Q: The target is a phage-related protein from Enterobacterales, and the starting design is an 81-residue minibinder.

Target: MTDNEVYVAIRRQLLKQLAEAGIAIPVVAGFQSTKQGRADNFVMFFPIEEAAHGWQGRNYNIVGRDANHREIQLVEKTLQMQGIGTYQALTANDITATARMIVNSLPFVEALRKQHIGVQRASNLRTPFFINDQGNYEMSPSFDVKITHSRMITPNTAVVNALYSGIYRI

Starting binder: SREFIRMLEGMSAEELALNFPYLRAKSIRNPKSAKLLERQRLALKQLKKVWRQQGGKDRKLKQRIEMFDEMLEQSEKEYAQ

Folding the sequences together gives this model.
């Protein structure tokens, strides 16, 4: 599963469930183009960390004396999510807290599990402050959520199928 | 912009890393603001400086900086459109 496929799946599901919760606002990847240009309110997400869990797994087809082998890597991503702007009577904190409730919810977790994306429990909400142009503090609510997915390649060489290619510790 | 630079210089690496995405989000709301684009440039420059001063070994912070470079590149494109 490619990174873009993972981000699309998360974006679509969060957008759907926010709308079901009465918050019909966009969900955007902060590192991608927005087709509409300006949005006054939205939920923004982006990856902040990626780790390969453990060592790379190998899958050999025991029936095959031919090169029929897959390299599988379990990948963990940490996504930061934050609500921007207001929506009706809801503050940015209300939007962000609702998004956090959604990503922790069974409907969200199950919908992504069916797409082979694991969703772990989100972090506590945080609201760092900074001083704006007018000398006032502004709050920037956000949380982190860890997700898991797999990357797979099919090597094209029988050398990888050799008797000595057993489990390798990293 | 000098007052903003002084504020950035007083921030920790973690404070800078938490503030940059908010600047990106504000530029999404107002992509033609030269001021917001410049503030992203300055904040990311300061974060890279602090990261290097700490030895440049924090891999998690490095990954955040790489993502922020992509965000800034996108802000540059949106400003130019």
């Amino acid at each position: 599963m490619t990174d873009n496929e993972v981000y699309v799946a998360i974006r679509r599901q969060l957008l759907k469930q926010l709308a079901e919760a009465g918050i019909a606002i966009p969900v955007v990847a902060g590192f991608q183009s927005t087709k509409q240009g300006r949005a006054d309110n939205f939920v923004m997400f982006f990856p902040i960390e990626e780790a390969a869990h453990g060592w790379q797994g190998r899958n050999y087809n025991i029936v095959g004396r031919d090169a029929n082998h897959r390299e599988i890597q379990l990948v963990e991503k940490t996504l930061q999510m934050q609500g921007i702007g207001t929506y009706q009577a809801l503050t940015a904190n209300d939007i962000t807290a609702t998004a956090r409730m959604i990503v922790n919810s069974l409907p969200f977790v199950e919908a992504l599990r069916k797409q082979h994306i694991g969703v772990q429990r989100a972090s506590n909400l945080r609201t760092p402050f900074f001083i704006n142009d007018q000398g006032n503090y502004e709050m920037s609510p956000s949380f982190d959520v860890k997700i898991t997915h797999s990357r797979m390649i099919t090597p094209n060489t029988a050398v990888v199928n050799a008797l000595y290619s057993g489990i390798y510790r990293i | 912009s000098r007052e903003f630079i002084r504020m950035l210089e007083g921030m920790s690496a973690e404070e800078l890393a938490l503030n940059f995405p908010y600047l990106r989000a504000k530029s999404i709301r107002n992509p033609k603001s030269a001021k917001l684009l410049e503030r992203q440039r300055l904040a990311l420059k300061q974060l890279k400086k602090v990261w290097r001063q700490q030895g440049g070994k924090d891999r998690k912070l490095k990954q955040r900086i790489e993502m922020f470079d992509e965000m800034l590149e996108q802000s540059e494109k949106e400003y130019a459109q």

How does the binder sit?

A: Every structure and effect here comes from comparing computed interfaces, not from measurement. Binder helix 2 lies across the target's strands, meeting Phe42, Met44, Phe46, Ile84 and Phe130. Helix 4 covers target Phe31 and Phe46 and reaches Glu49, while helix 3 forms salt bridges with target Asp133.

Q: Does the binder mutation p.Lys35Arg reduce predicted binding?

A: No, binding is predicted to hold. Lys35, in helix 3, rests against target Asp133 and forms a salt bridge with it. Arginine keeps the charge and the contact without the bridge, which suggests that bridge is dispensable. The starting design remains the current lead.

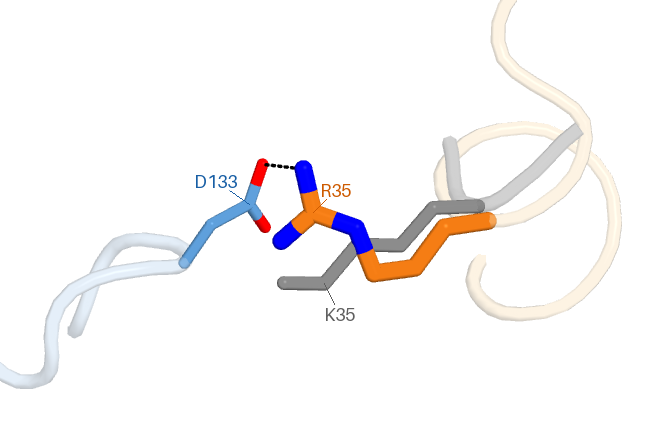
Binder p.Lys35Arg beside target Asp133, with the old side chain gray, the new one orange and the target blue. These views use one predicted model apiece and draw its polar contacts as dashes; the description keeps to bonds found in a majority of the models.

Q: Is a candidate with p.Arg29Tyr and p.Arg39Tyr modelled as stronger or weaker than the current lead?

A: Much weaker in the prediction, so neither is kept. Binder Arg29 hydrogen-bonds to the backbone of target Asp40 and leans on Phe42; tyrosine meets Ala39 and bonds to Asp40 but leaves Phe42. Binder Tyr39 touches target Asp133 without arginine's salt bridge. Either change could be responsible.

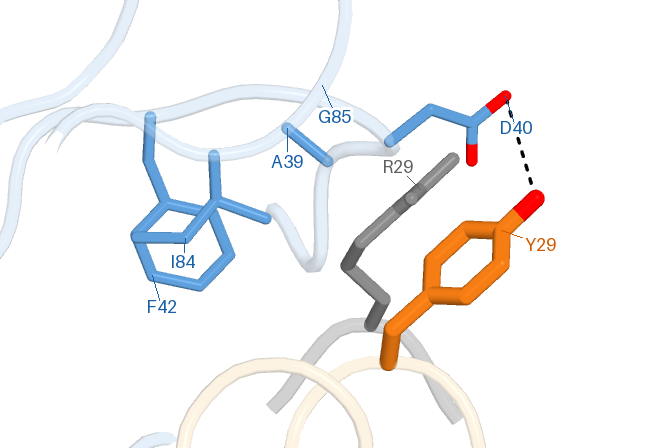
Binder p.Arg29Tyr with target Ala39, Asp40, Phe42 and Ile84.

Q: Would p.Arg29Tyr with p.Phe68Lys be preferred for engaging the target?

A: No, the current lead is predicted to bind far better. Binder Phe68 only grazes target Phe46, and lysine would bring a charge near that nonpolar patch. This candidate cannot be placed reliably on the target, however, so there are no new contacts to interpret.

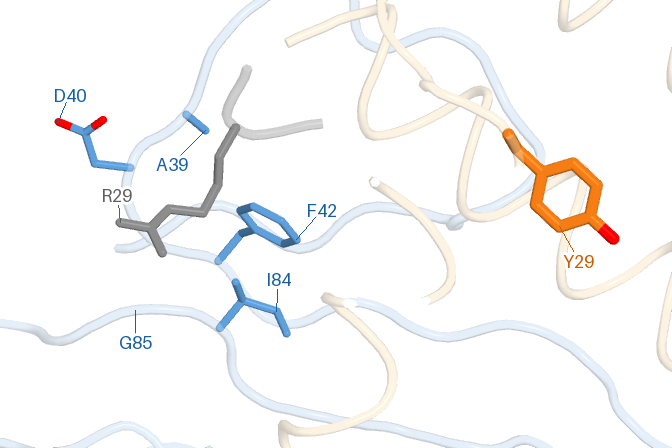
Binder p.Arg29Tyr laid onto the earlier design's pose, near target Ala39, Asp40 and Phe42.

Q: How does p.Glu78Val alter recognition of the target?

A: Predicted recognition worsens sharply, and glutamate stays. Glu78, in helix 4, merely brushes target Gln32, Ser33 and Thr34, and valine makes no lasting contact. Elsewhere, binder Gln63 loses target Glu49 and Glu50. Valine is a poorer helix former, which might matter, but the local contacts do not explain so large a loss.

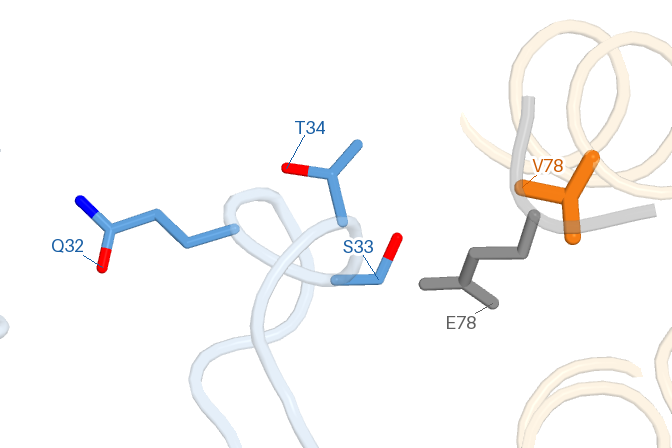
Binder p.Glu78Val with target Gln32, Ser33 and Thr34.

Q: Do p.Arg24Asn and p.Lys35Asn together reduce binding?

A: Yes, computed binding falls a long way, and both are dropped. Binder Arg24 hydrogen-bonds to the backbone of target Gly30, and binder Lys35 pairs with target Asp133. Short, neutral asparagines may be unable to replace those links, though the candidate has no dependable placement to show it.

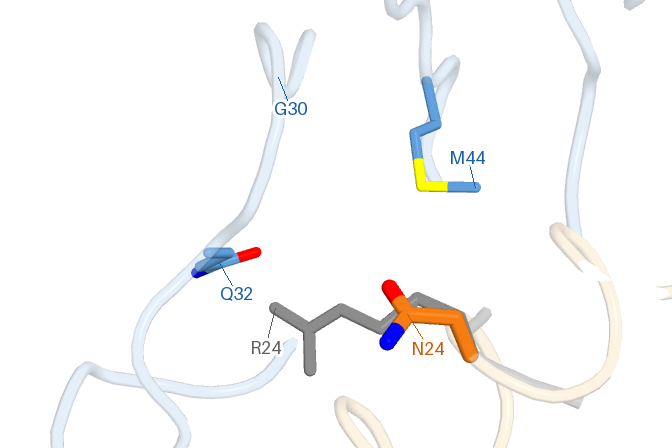
Binder p.Arg24Asn with target Gly30, Gln32 and Met44.

Q: Which better describes p.Arg29Gln, a stronger binder or a weaker one?

A: A stronger one, as predicted, and it becomes the current lead. Glutamine keeps arginine's hydrogen bond to the target Asp40 backbone and its contact with Phe42, and also nestles against Asp40 and Ile84. A shorter, neutral side chain that still donates hydrogen bonds seems to suit this partly nonpolar spot.

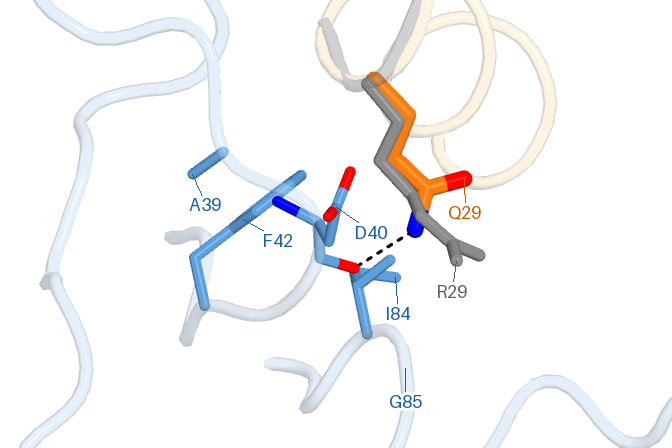
Binder p.Arg29Gln with target Asp40, Phe42 and Ile84.

Q: Would adding p.Gln74Glu be preferred over the current lead?

A: No, neither is expected to bind better, so glutamine stays. Gln74, in helix 4, lies against target Phe31, Gln32 and Ser33. Glutamate keeps the first two contacts and hydrogen-bonds to the Ser33 backbone. This target loop apparently accepts either of these similarly shaped side chains.

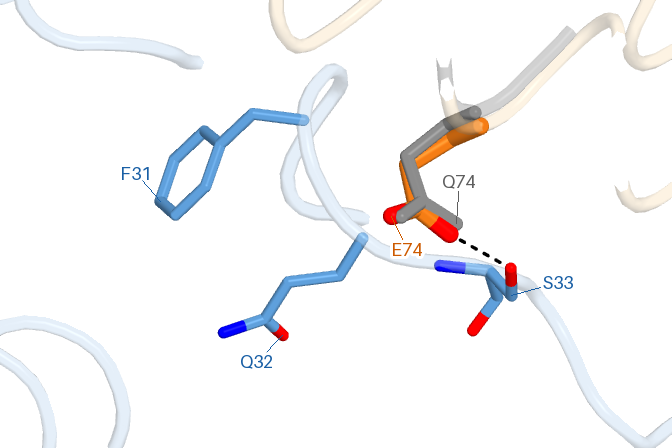
Binder p.Gln74Glu with target Phe31, Gln32 and Ser33.

Q: What do p.Ala25Phe and p.Glu70Val do to recognition?

A: Modelled recognition becomes much worse, and neither is retained. Binder Ala25 sits against target Phe42, Met44 and Ile84. Phenylalanine also reaches Gln82 and Gly83, but binder Gln29 loses its packing against target Asp40. Binder Val70 meets target Phe31, which glutamate hardly reaches. The added ring may crowd helix 2, although the valine's effect cannot be separated out.

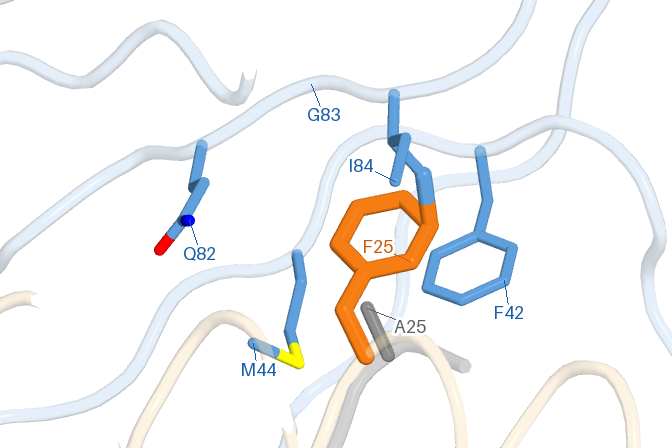
Binder p.Ala25Phe with target Phe42, Met44, Gln82 and Ile84.

Q: Is binding reduced by p.Leu23Ile with p.Met67Phe?

A: Yes, a large reduction is predicted, so the current lead stands. Either residue at binder position 23 touches target Phe130. Binder Met67 fits against target Phe31, Phe46 and Pro47, whereas phenylalanine trades Phe46 for Ile48. Binder Tyr22 also loses its hydrogen bond to target Glu138. Flexible methionine may fit better than a rigid ring, but neither mutation is tested alone.

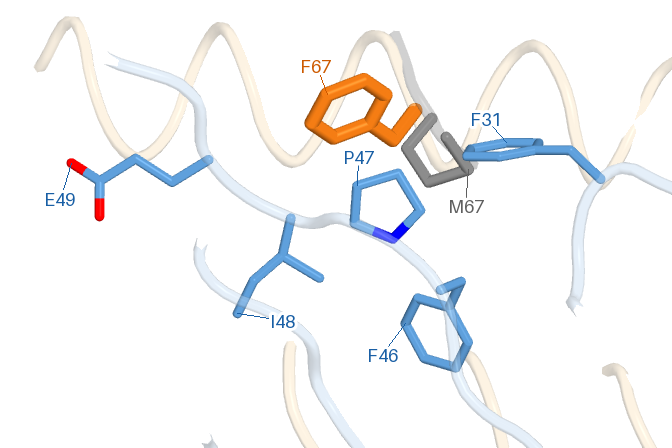
Binder p.Met67Phe with target Phe31, Phe46, Pro47 and Ile48.

Q: Is the candidate with p.Asn19Met and p.Ala25Ile stronger or weaker?

A: It is predicted to be weaker and is set aside. Binder position 19 keeps touching target Phe130. Isoleucine at 25 gains target Gln82 but loses Phe42, and binder Pro31 parts from target Arg38. Both candidates that enlarge Ala25 lose ground, hinting at limited room, though each carries a second mutation.

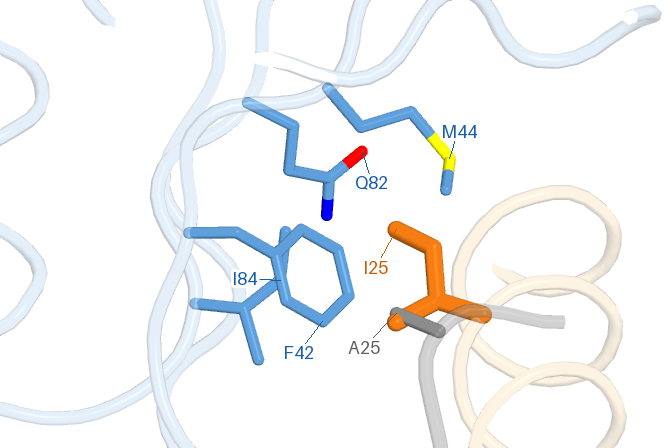
Binder p.Ala25Ile with target Phe42, Met44, Gln82 and Ile84.

Q: Would p.Lys26Tyr with p.Ile28Trp be the better choice for engaging the target?

A: No, predicted binding strongly favors the current lead. Binder Lys26 forms a salt bridge with target Glu138, where tyrosine offers only a hydrogen bond. Tryptophan at 28 keeps target Phe42, adds Val28 and bonds through its backbone to Arg38, but binder Arg24 and Met71 both lose target Gly30. Lost charge pairing, added bulk or both could explain the result.

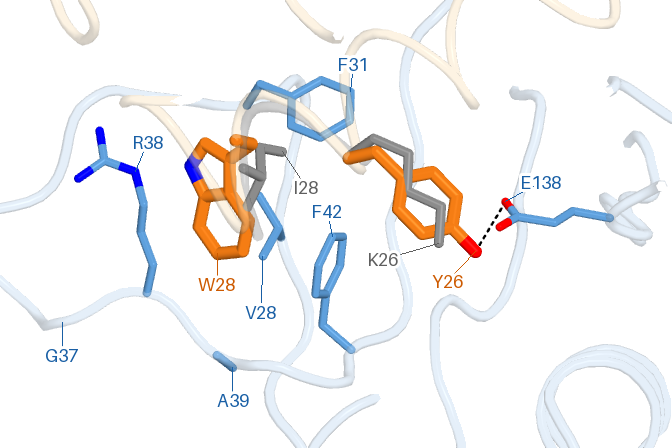
Binder p.Ile28Trp and p.Lys26Tyr with target Val28, Arg38, Phe42 and Glu138.

Q: How does p.Met71Leu change the way the binder recognises the target?

A: Computed recognition worsens, so methionine stays. Both side chains touch target Gly30, Phe31 and Phe46. Further along helix 4, however, Lys60 loses its salt bridge to target Glu49, and binder Arg64 approaches the likewise positive target Arg126. Branched leucine may shift the helix enough to outweigh new contacts, such as binder Phe68 with target Phe46.

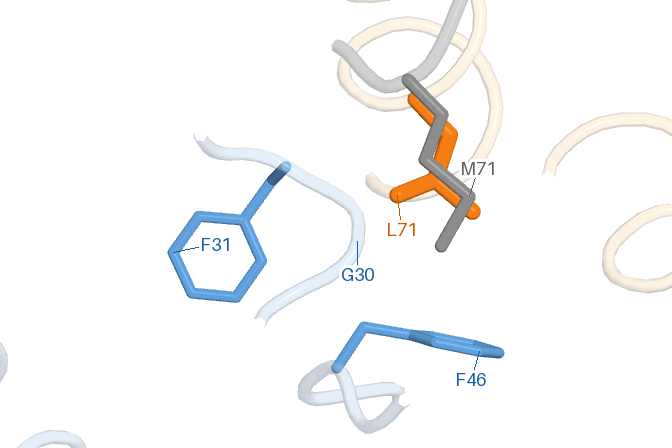
Binder p.Met71Leu with target Gly30, Phe31 and Phe46.

Q: Do p.Ser27Phe and p.Trp51Tyr reduce binding?

A: No, they increase predicted binding, and both join p.Arg29Gln in the current lead. Neither position, in helices 2 and 3 respectively, contacts the target consistently before or after. The one gain is a hydrogen bond between the backbones of binder Ile28 and target Ala39. The effect is presumably indirect, perhaps through how the helices settle, and cannot be assigned to either mutation.

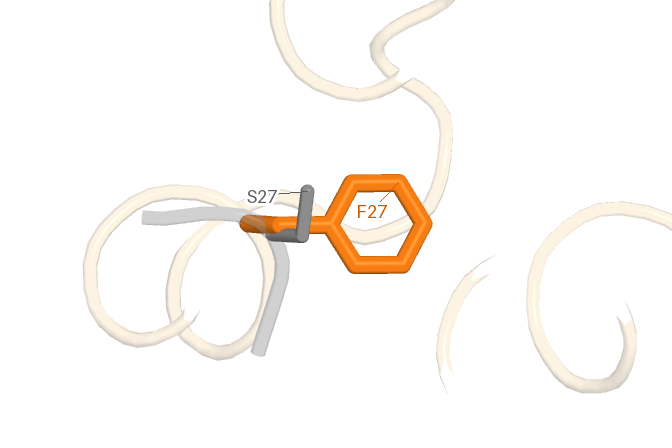
Binder p.Ser27Phe, with no target residue close enough to be drawn.

Q: Do p.Arg24Leu and p.Ile28Val make a stronger or a weaker binder?

A: A far weaker one is predicted, and both are discarded. Binder Arg24 here hydrogen-bonds to the target backbone at Gly30 and Gln32; leucine cannot, and rests on Met44 instead. Valine at 28 keeps target Phe42 and adds Thr34 but loses the backbone bond to Ala39. New nonpolar contacts seem a poor exchange for these hydrogen bonds.

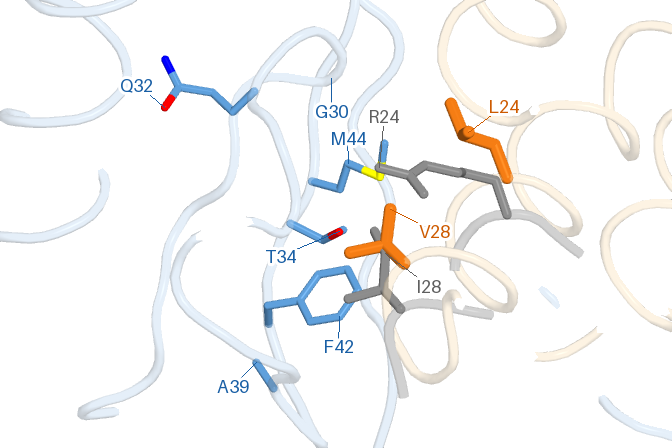
Binder p.Ile28Val and p.Arg24Leu with target Gly30, Gln32, Ala39, Phe42 and Met44.

Q: Would p.Asn19His with p.Pro21Gly be preferred over the current lead?

A: Yes, it is expected to bind better and becomes the current lead. Histidine, like asparagine, touches target Phe130. Binder Pro21 lies against target Phe46, whereas glycine hydrogen-bonds through its backbone to target Gln82. Binder Met11, Arg24 and Lys26 gain contacts with target Phe130, Met44 and Ile84, respectively. Removing proline's ring may let helix 2 sit closer, though histidine could also contribute.

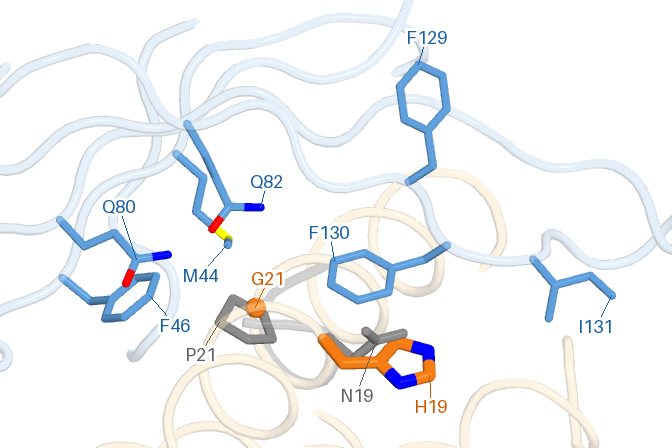
Binder p.Pro21Gly and p.Asn19His with target Met44, Phe46, Gln82 and Phe130.

Q: How does p.His19Phe affect recognition?

A: Predicted recognition is essentially unchanged, so histidine stays. Both rings lie against target Phe130. Elsewhere, binder Tyr22 gains target Asn132 while binder Leu18 loses target Pro128. Histidine's polar atoms appear unnecessary here, yet a more hydrophobic ring brings no clear advantage.

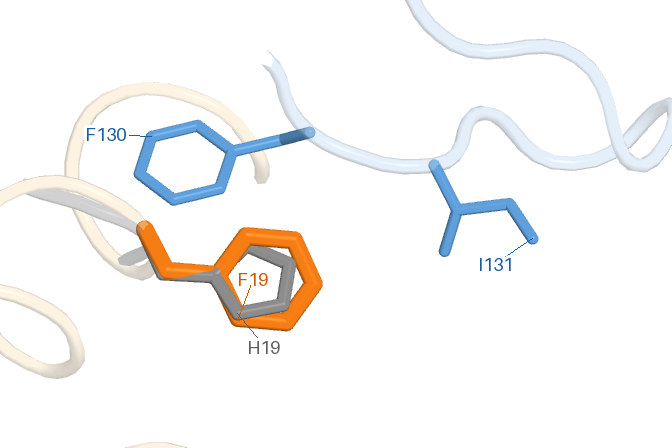
Binder p.His19Phe with target Phe130 and Ile131.

Q: Where does that leave the design?

A: The best design overall carries p.Asn19His, p.Pro21Gly, p.Ser27Phe, p.Arg29Gln and p.Trp51Tyr. It is predicted to bind far better than the start, with a confidently modelled interface.

Final binder: SREFIRMLEGMSAEELALHFGYLRAKFIQNPKSAKLLERQRLALKQLKKVYRQQGGKDRKLKQRIEMFDEMLEQSEKEYAQ

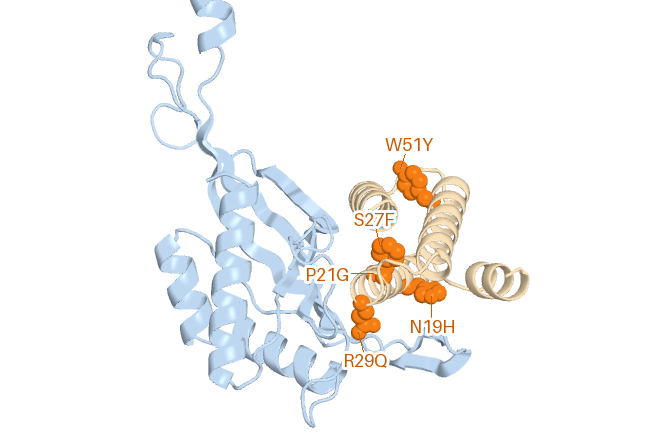
The whole final complex, with the target pale blue, the binder pale orange and side chains that differ from the start as orange spheres.

Q: What does this target want from a binder?

A: The predictions favor a helix 2 that lies close against target Phe42, Met44, Ile84 and Phe130. On the binder, that goes with small residues at 21 and 25, histidine or phenylalanine at 19, and hydrogen bonds to the target backbone from Arg24, Gln29 and the backbone of Ile28. Binder Tyr22 and Lys26 supply a hydrogen bond and a positive charge for target Glu138. In helix 4, they favor flexible Met67 and Met71 over target Phe31 and Phe46, with glutamine or glutamate at binder position 74. Away from the interface, binder Phe27 and Tyr51 are favored as a pair.

The clearest things to avoid in the binder are leucine at 71 and valine at 78, each predicted to weaken binding alone. Paired mutations argue less directly against bulk at 25, large rings at 28, 29 or 67, and giving up Arg24 or Lys26.